User: What surface does this nanobody cover on its target, a regulatory protein from Bacillaceae?

Advisor: It covers a mostly helical face, where leucines and aromatic side chains lie beside charged and polar ones. All structures and binding outcomes here are computed, and none has been tested by experiment.

User: Here are the sequences, numbered sequentially along each chain rather than by an antibody scheme.

Target: MEKFQTDTHLHMPDLLFVRFCEEEYKVNRGVYNTVEKWFYDQEVHNILQRREAILSFFLFVRTCQKSDGKIKFGHGGLTQLLKKFWCQYKVAQ

Starting nanobody: EVQLVESGGGLVQAGESLRLSCAASGSISSAYAVGWYRQPPGKQREGVAAILMFNFIIYAESVKGRFAISKANAKNTVYLQMNSLRPEDTAVYYCKVIKGRGDYWGQGTQVTVSS

Predicted structure:
Amino acid sequence: MEKFQTDTHLHMPDLLFVRFCEEEYKVNRGVYNTVEKWFYDQEVHNILQRREAILSFFLFVRTCQKSDGKIKFGHGGLTQLLKKFWCQYKVAQ
Amino acid sequence: EVQLVESGGGLVQAGESLRLSCAASGSISSAYAVGWYRQPPGKQREGVAAILMFNFIIYAESVKGRFAISKANAKNTVYLQMNSLRPEDTAVYYCKVIKGRGDYWGQGTQVTVSS
Repeated sequence: MEKFQTDTHLHMPDLLFVRFCEEEYKVNRGVYNTVEKWFYDQEVHNILQRREAILSFFLFVRTCQKSDGKIKFGHGGLTQLLKKFWCQYKVAQ
Repeated sequence: EVQLVESGGGLVQAGESLRLSCAASGSISSAYAVGWYRQPPGKQREGVAAILMFNFIIYAESVKGRFAISKANAKNTVYLQMNSLRPEDTAVYYCKVIKGRGDYWGQGTQVTVSS
């Protein structure tokens, strides 16, 4: 069973999970809410699956940076990043 | 802190294969992500392949179907199998590990593909 450290994060109460994402990935509440709603609209309705997608997305952005991996979400680029992520992620599911 | 050492680079001809290894000084089983990046001559470093949490694997479009990333947690090692190599794959290849809030990089290994 390969669900160690990540299971702890997935099963947090909602507020703690949101704060974990904000602190770990340096995103504000608005960015988090946009990402969470986006996956819900992609029919990811199970809360644990949606949290997996959220964490995977933030890591995807961090791993795709051409600089030192610090995530910055300014404006209109977030939806483009979500679409690029989703094309790869849904195939992997 | 995690220290990373890449190996397996070298000079090969187009169409040949190479396998890169990245040995980590600490456990990678708790890492958020492990991956390979490359810097072609005169260009910016770019992502090649990564294994993220939940075994989500991503590849750069230019290497899909030719490269395969894997890891052996028991050996604290990340691999990149590179098949059907092209001159465009010529670059310094870097291993990266994301653990906690830290991004850790190796020093790189040169891969040169001649036509």

Each variant is compared with the parent sequence, the best design up to that point. Is binding lower or higher after Ala31 to Met, Tyr32 to Leu and Leu52 to Gln?

Advisor: Higher, by prediction. In CDR2, Leu52 only rests against the target's Leu59 and Phe60. Gln52 keeps that packing and adds hydrogen bonds to the target's Thr63 and the backbone of its Ser56 and Phe60. In CDR1, Leu32 keeps the tyrosine's contact with target Leu59 but loses Glu24, while position 31 has no steady contact either way. The target's Gln88 trades packing with binder Ile58 for a backbone hydrogen bond from binder Tyr59.

The glutamine's amide is a plausible source of the gain, but the substitutions arrive together. All three enter the parent sequence.

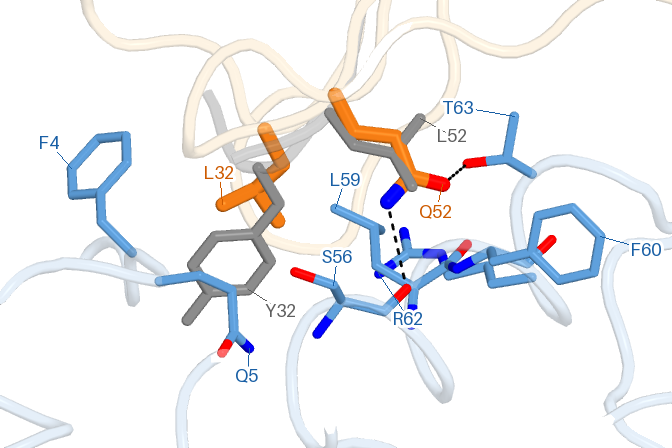
Leu52 to Gln and Tyr32 to Leu near target Ser56, Leu59, Phe60 and Thr63, with old side chains gray, new ones orange and target residues blue. Only one of the repeated predictions is pictured each time, with dashes for its possible hydrogen bonds; some don't hold up in repeat predictions, and the text doesn't count them.

User: What verdict would you give Phe54 to Tyr, Gly100 to Arg and Asp103 to Tyr?

Advisor: Very unfavourable; predicted binding drops sharply, and no reliable complex emerges. In the parent, CDR2's Phe54 lies against target Leu10, Glu52 and Leu55. In CDR3, the Gly100 backbone hydrogen-bonds to target Glu2, and Asp103 forms a salt bridge with target Arg62. The variant puts a hydroxyl near leucines, adds bulk at a glycine and removes an acid, and any of these could be responsible.

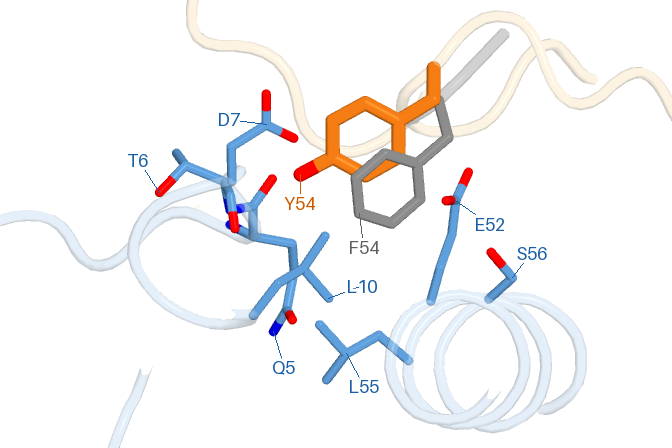
Phe54 to Tyr, overlaid on the parent's pose, near target Leu10, Glu52 and Leu55.

User: Would the Arg101 to Phe variant bind more weakly than the parent sequence, or more strongly?

Advisor: More weakly, the prediction says. This CDR3 arginine packs against target Glu24, forms a salt bridge with it, and hydrogen-bonds through its backbone to target Arg62. Phenylalanine retains only the packing. Binder Ala33 and Ile98 gain contact with target Leu59, but that apparently does not make up for setting an uncharged ring beside an acid.

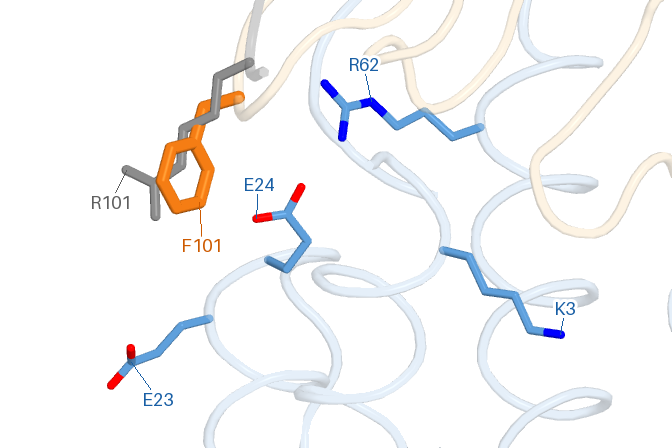
Arg101 to Phe near target Glu23, Glu24 and Arg62.

User: Is binding worse or better with Phe54 to Arg, Phe56 to Leu and Ile98 to Thr?

Advisor: Far worse in the model, which finds no convincing placement. Phe54's partly greasy site receives a charge. Phe56, also in CDR2, normally nestles among target Phe85, Gln88, Tyr89 and Ala92, where leucine offers less surface. Ile98 in CDR3 only grazes target Leu59, Arg62 and Thr63. Losing the rings seems the likelier cause, though this variant cannot separate the effects.

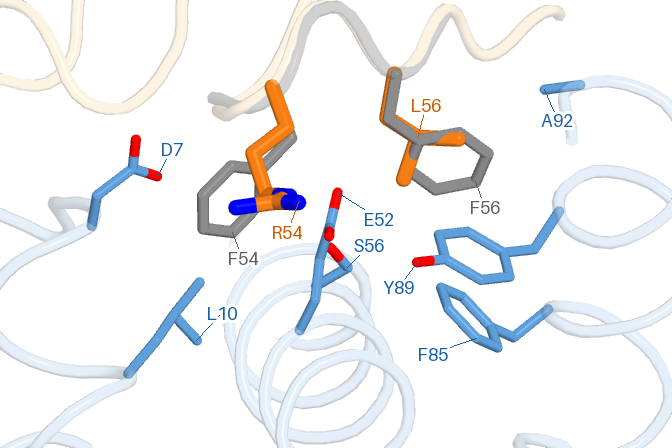
Phe54 to Arg and Phe56 to Leu, overlaid on the parent's pose, near target Leu10, Glu52, Phe85 and Tyr89.

User: Is Gln52 to Phe likely to strengthen binding?

Advisor: No, it is predicted to weaken it greatly, leaving the pose uncertain. A phenylalanine side chain cannot make the glutamine's hydrogen bonds to target Ser56, Phe60 and Thr63. The starting leucine lacks them too and still docks, so the ring's bulk probably matters as well.

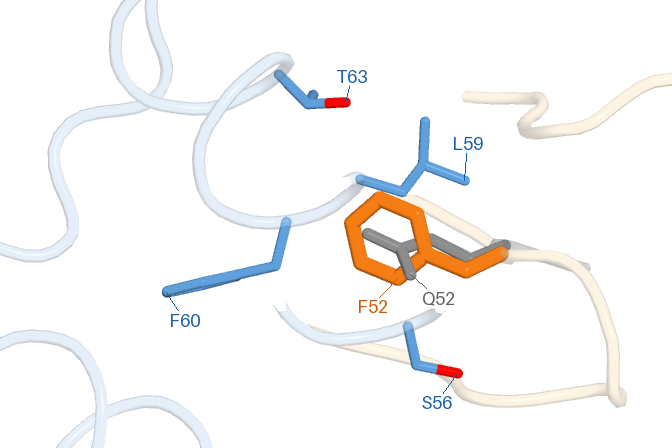
Gln52 to Phe near target Ser56, Leu59, Phe60 and Thr63.

User: Is binding lower or higher after Asp103 to Trp?

Advisor: Much lower, as computed, with no dependable pose. This substitution alone replaces the salt bridge to target Arg62 with a large neutral ring. Tryptophan can stack against arginine, but this site appears to favor a small acid. That may also explain the earlier variant containing Tyr103.

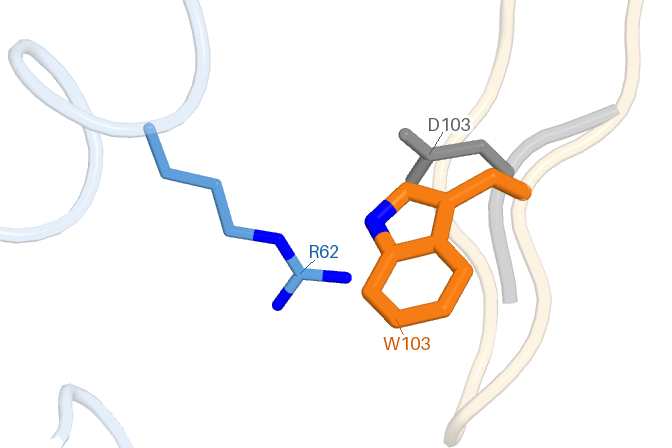
Asp103 to Trp, overlaid on the parent's pose, beside target Arg62.

User: What is your verdict on Gln52 to Phe together with Phe56 to Met?

Advisor: Strongly unfavourable; modelled binding falls and the nanobody has no settled position. The glutamine's hydrogen bonds go, and a flexible chain replaces the ring beside target Phe85 and Tyr89. Phe52 causes a similar collapse by itself, so we learn only that Met56 does not rescue it.

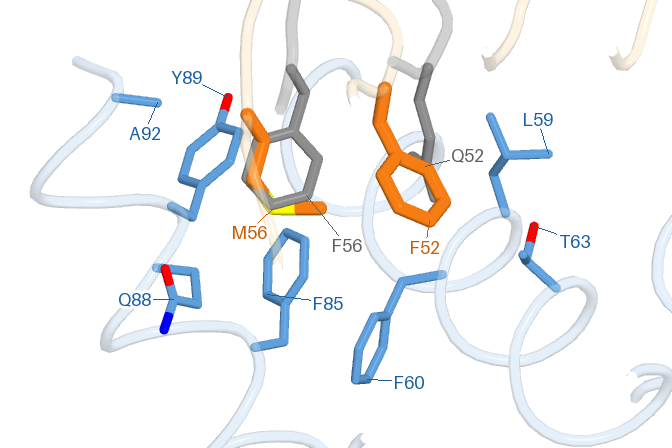
Gln52 to Phe and Phe56 to Met near target Phe60, Thr63, Phe85 and Tyr89.

User: Would Gly100 to Gln make binding weaker or stronger?

Advisor: Probably neither; the predictions are roughly equal. The glycine's backbone hydrogen bond to target Glu2 gives way to light contact with target Phe20 and Glu24. Binder Arg101 also loses its salt bridge to Glu24 and its backbone bond to Arg62. The contacts don't explain why this costs so little, and they caution against treating that salt bridge as essential. The parent keeps glycine.

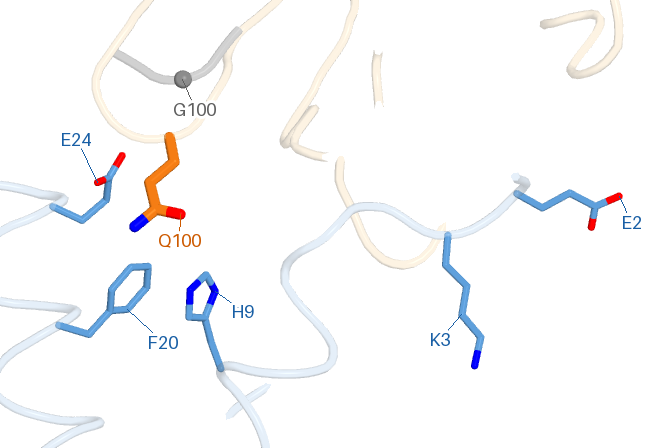
Gly100 to Gln near target Glu2, Phe20 and Glu24.

User: Is binding worse or better with Leu32 to Asn?

Advisor: Better, according to the model. Both side chains pack against target Leu59. Elsewhere, binder Ile98 gains contact with that leucine, and binder Tyr59 loses its backbone bond to target Gln88. A small rearrangement may be helping, but the contacts offer no clear reason. Asn32 joins the parent sequence.

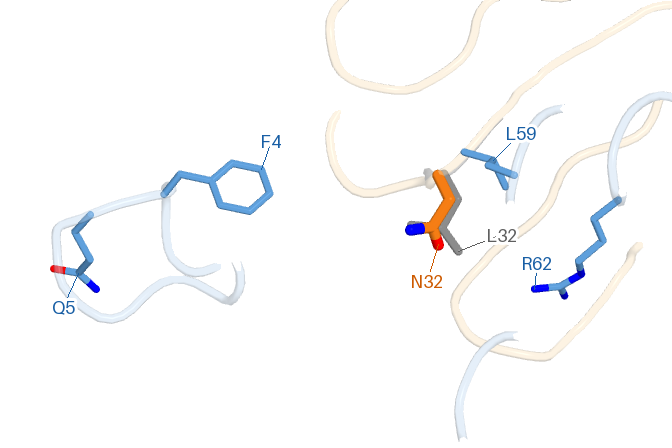
Leu32 to Asn near target Leu59 and Arg62.

User: Are Asn32 to Tyr and Asn55 to Asp likely to strengthen binding?

Advisor: Yes, that is the prediction. Tyr32 keeps the contact with target Leu59 and also reaches target Glu24, packing against it and forming a hydrogen bond. A ring tipped with a hydroxyl suits a spot where a leucine and an acid meet. Position 55 in CDR2 has no steady contact before or after, and binder Phe56 loses a contact with target Phe60. Tyrosine is the more obvious contributor, although Asp55 could act indirectly. Both carry forward.

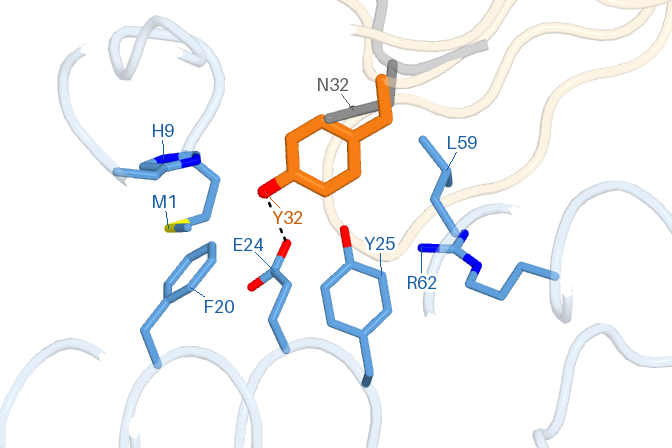
Asn32 to Tyr near target Glu24, Tyr25 and Leu59.

User: Is binding lower or higher after Ile58 to Tyr?

Advisor: Predicted binding is lower. Ile58, in CDR2, sits against target Phe60 and Thr63. Tyrosine keeps Phe60, reaches target Gln88 and hydrogen-bonds to Thr63, while binder Ala33 gains contact with target Leu59. These look like gains, so the contacts don't account for the result. The long ring may simply fit awkwardly.

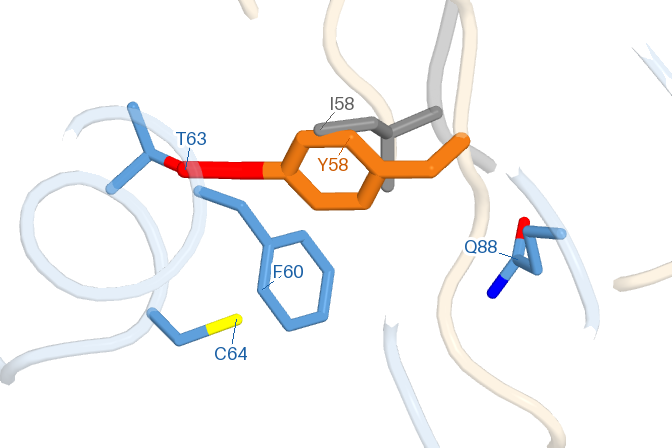
Ile58 to Tyr near target Phe60, Thr63 and Gln88.

User: How would you judge Met53 to Ile, Ile58 to Tyr and Gly102 to Glu?

Advisor: Unfavourable; computed binding goes down. In CDR2, Met53 touches target Thr6, Leu55 and Leu59, and the shorter isoleucine loses Thr6. Tyr58 packs against target Phe60 and Gln88, this time without bonding to Thr63. In CDR3, Glu102 only brushes target Arg62, as glycine does, and binder Arg101 gains packing with target Glu24. Since Tyr58 is unfavourable alone, the other substitutions cannot be blamed individually.

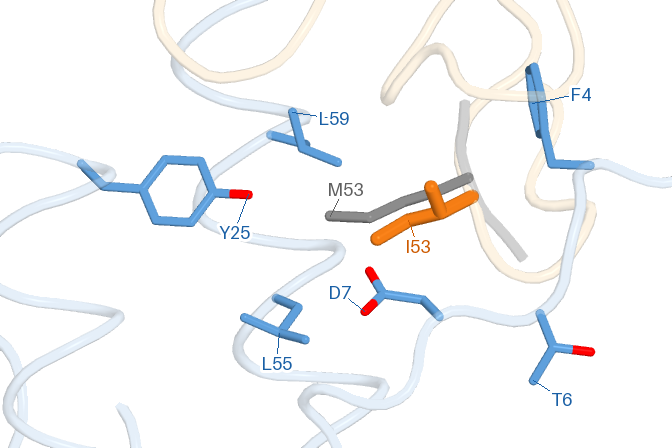
Met53 to Ile near target Thr6, Leu55 and Leu59.

User: Would the Ile58 to His variant bind more weakly or more strongly?

Advisor: More strongly, the model suggests. Histidine keeps the packing against target Phe60 and turns the contact with target Thr63 into a hydrogen bond, while binder Gln52 gives up its own bond to that threonine. Tyr58 can bond to Thr63 too, so the advantage probably lies in doing so from a more compact ring. His58 enters the parent sequence.

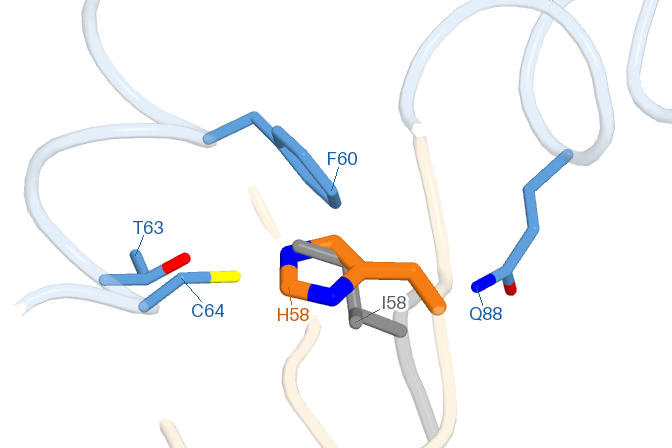
Ile58 to His near target Phe60 and Thr63.

User: Is binding worse or better with Tyr32 to Asn?

Advisor: Far worse by prediction, with no trustworthy pose. The parent's tyrosine spans target Leu59 and Glu24, and the short asparagine presumably cannot. Yet Asn32 improves on leucine in an earlier parent, which lacks Asp55 and His58. The preference here seems to depend on the surrounding sequence, and the contacts do not show why.

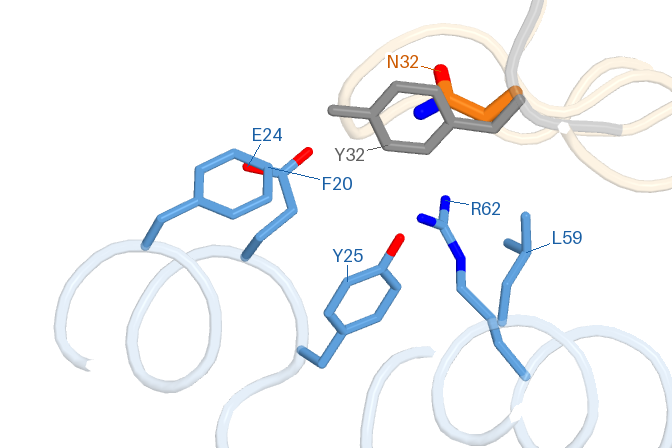
Tyr32 to Asn, overlaid on the parent's pose, near target Glu24 and Leu59.

User: Are Tyr32 to Phe, Asp55 to Leu and Ile98 to Lys likely to strengthen binding?

Advisor: No, they are expected to weaken it severely, and no credible complex forms. Phe32 lacks the hydroxyl that bonds to target Glu24. Lys98 puts a positive charge where isoleucine packs against target Leu59 and the positive Arg62. Asp55 only skims target Phe4. Charge repulsion and the missing hydrogen bond are both plausible causes, but neither is isolated.

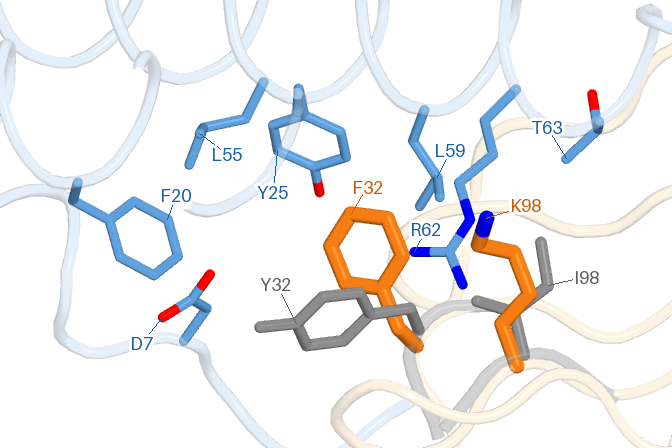
Tyr32 to Phe and Ile98 to Lys, overlaid on the parent's pose, near target Leu59 and Arg62.

User: Is binding lower or higher after Ile28 to Leu?

Advisor: Neither; it is predicted to be essentially the same. Either side chain at this CDR1 position makes only glancing contact with target Phe4, so exchanging similar residues at the rim probably changes little. Ile28 stays.

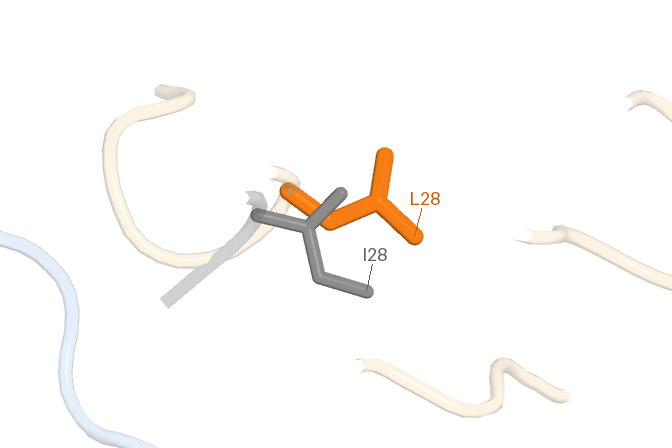
Ile28 to Leu, with no target residue close enough to be drawn.

User: What verdict would you give Ser30 to Leu and Ala33 to Lys?

Advisor: Very unfavourable; predicted binding plunges and the pose becomes unreliable. Both are in CDR1. Ser30 hardly reaches target Gln5, whereas Ala33 sits against target Leu59. A long, charged lysine probably crowds that hydrophobic contact, although Leu30 may contribute.

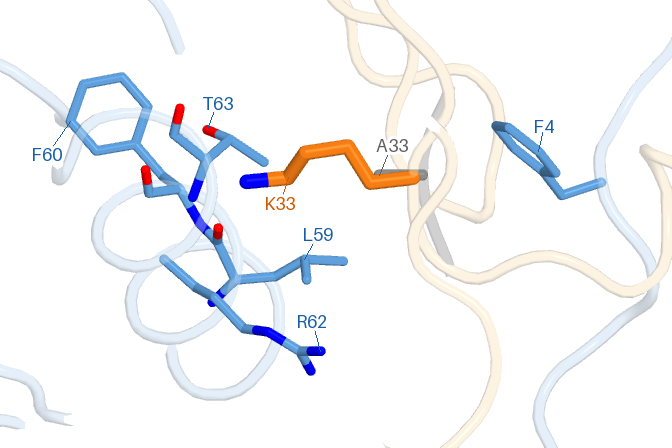
Ala33 to Lys, overlaid on the parent's pose, near target Leu59, Phe60 and Arg62.

User: Which design comes out best overall?

Advisor: The parent that gains His58, which has a confidently modelled interface and far better predicted binding than the start. It carries Ala31 to Met, Leu52 to Gln, Asn55 to Asp and Ile58 to His, with position 32 back at tyrosine.

Final nanobody: EVQLVESGGGLVQAGESLRLSCAASGSISSMYAVGWYRQPPGKQREGVAAIQMFDFIHYAESVKGRFAISKANAKNTVYLQMNSLRPEDTAVYYCKVIKGRGDYWGQGTQVTVSS

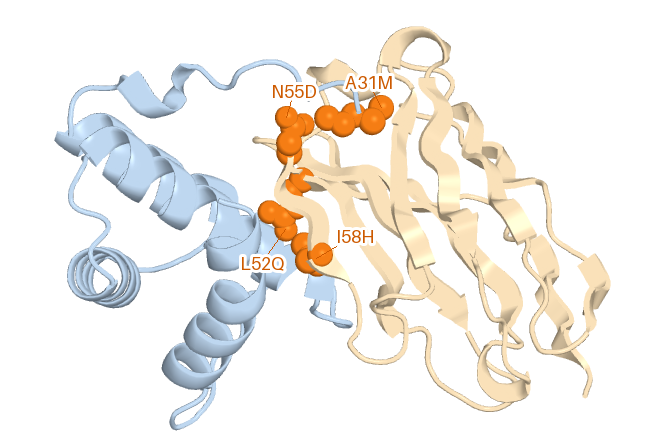
The final complex, with the target pale blue, the binder pale orange and side chains that differ from the start as orange spheres.

User: What does this target want from a binder?

Advisor: The predictions favor close packing around the target's Leu59, supplied by the binder's Tyr32, Ala33, Gln52, Met53 and Ile98. Phe54 covers the target's Leu10 and Leu55, and Phe56 meets its Phe85 and Tyr89. Both rings are best retained, though neither is substituted alone.

They also favor well-placed polar groups on the binder: glutamine at 52 for the target's helix backbone, compact histidine at 58 for its Thr63, and aspartate at 103 for its Arg62. Tyr32 and Arg101 suit the target's Glu24, and framework Tyr37 and Gln44 add hydrogen bonds to its Thr63 backbone and Lys66.

They disfavor large aromatic rings at binder positions 52, 58, 101 and 103, and asparagine at 32 in the final sequence. Lysine at 33 or 98 is also suspect, although that evidence comes only from combined substitutions.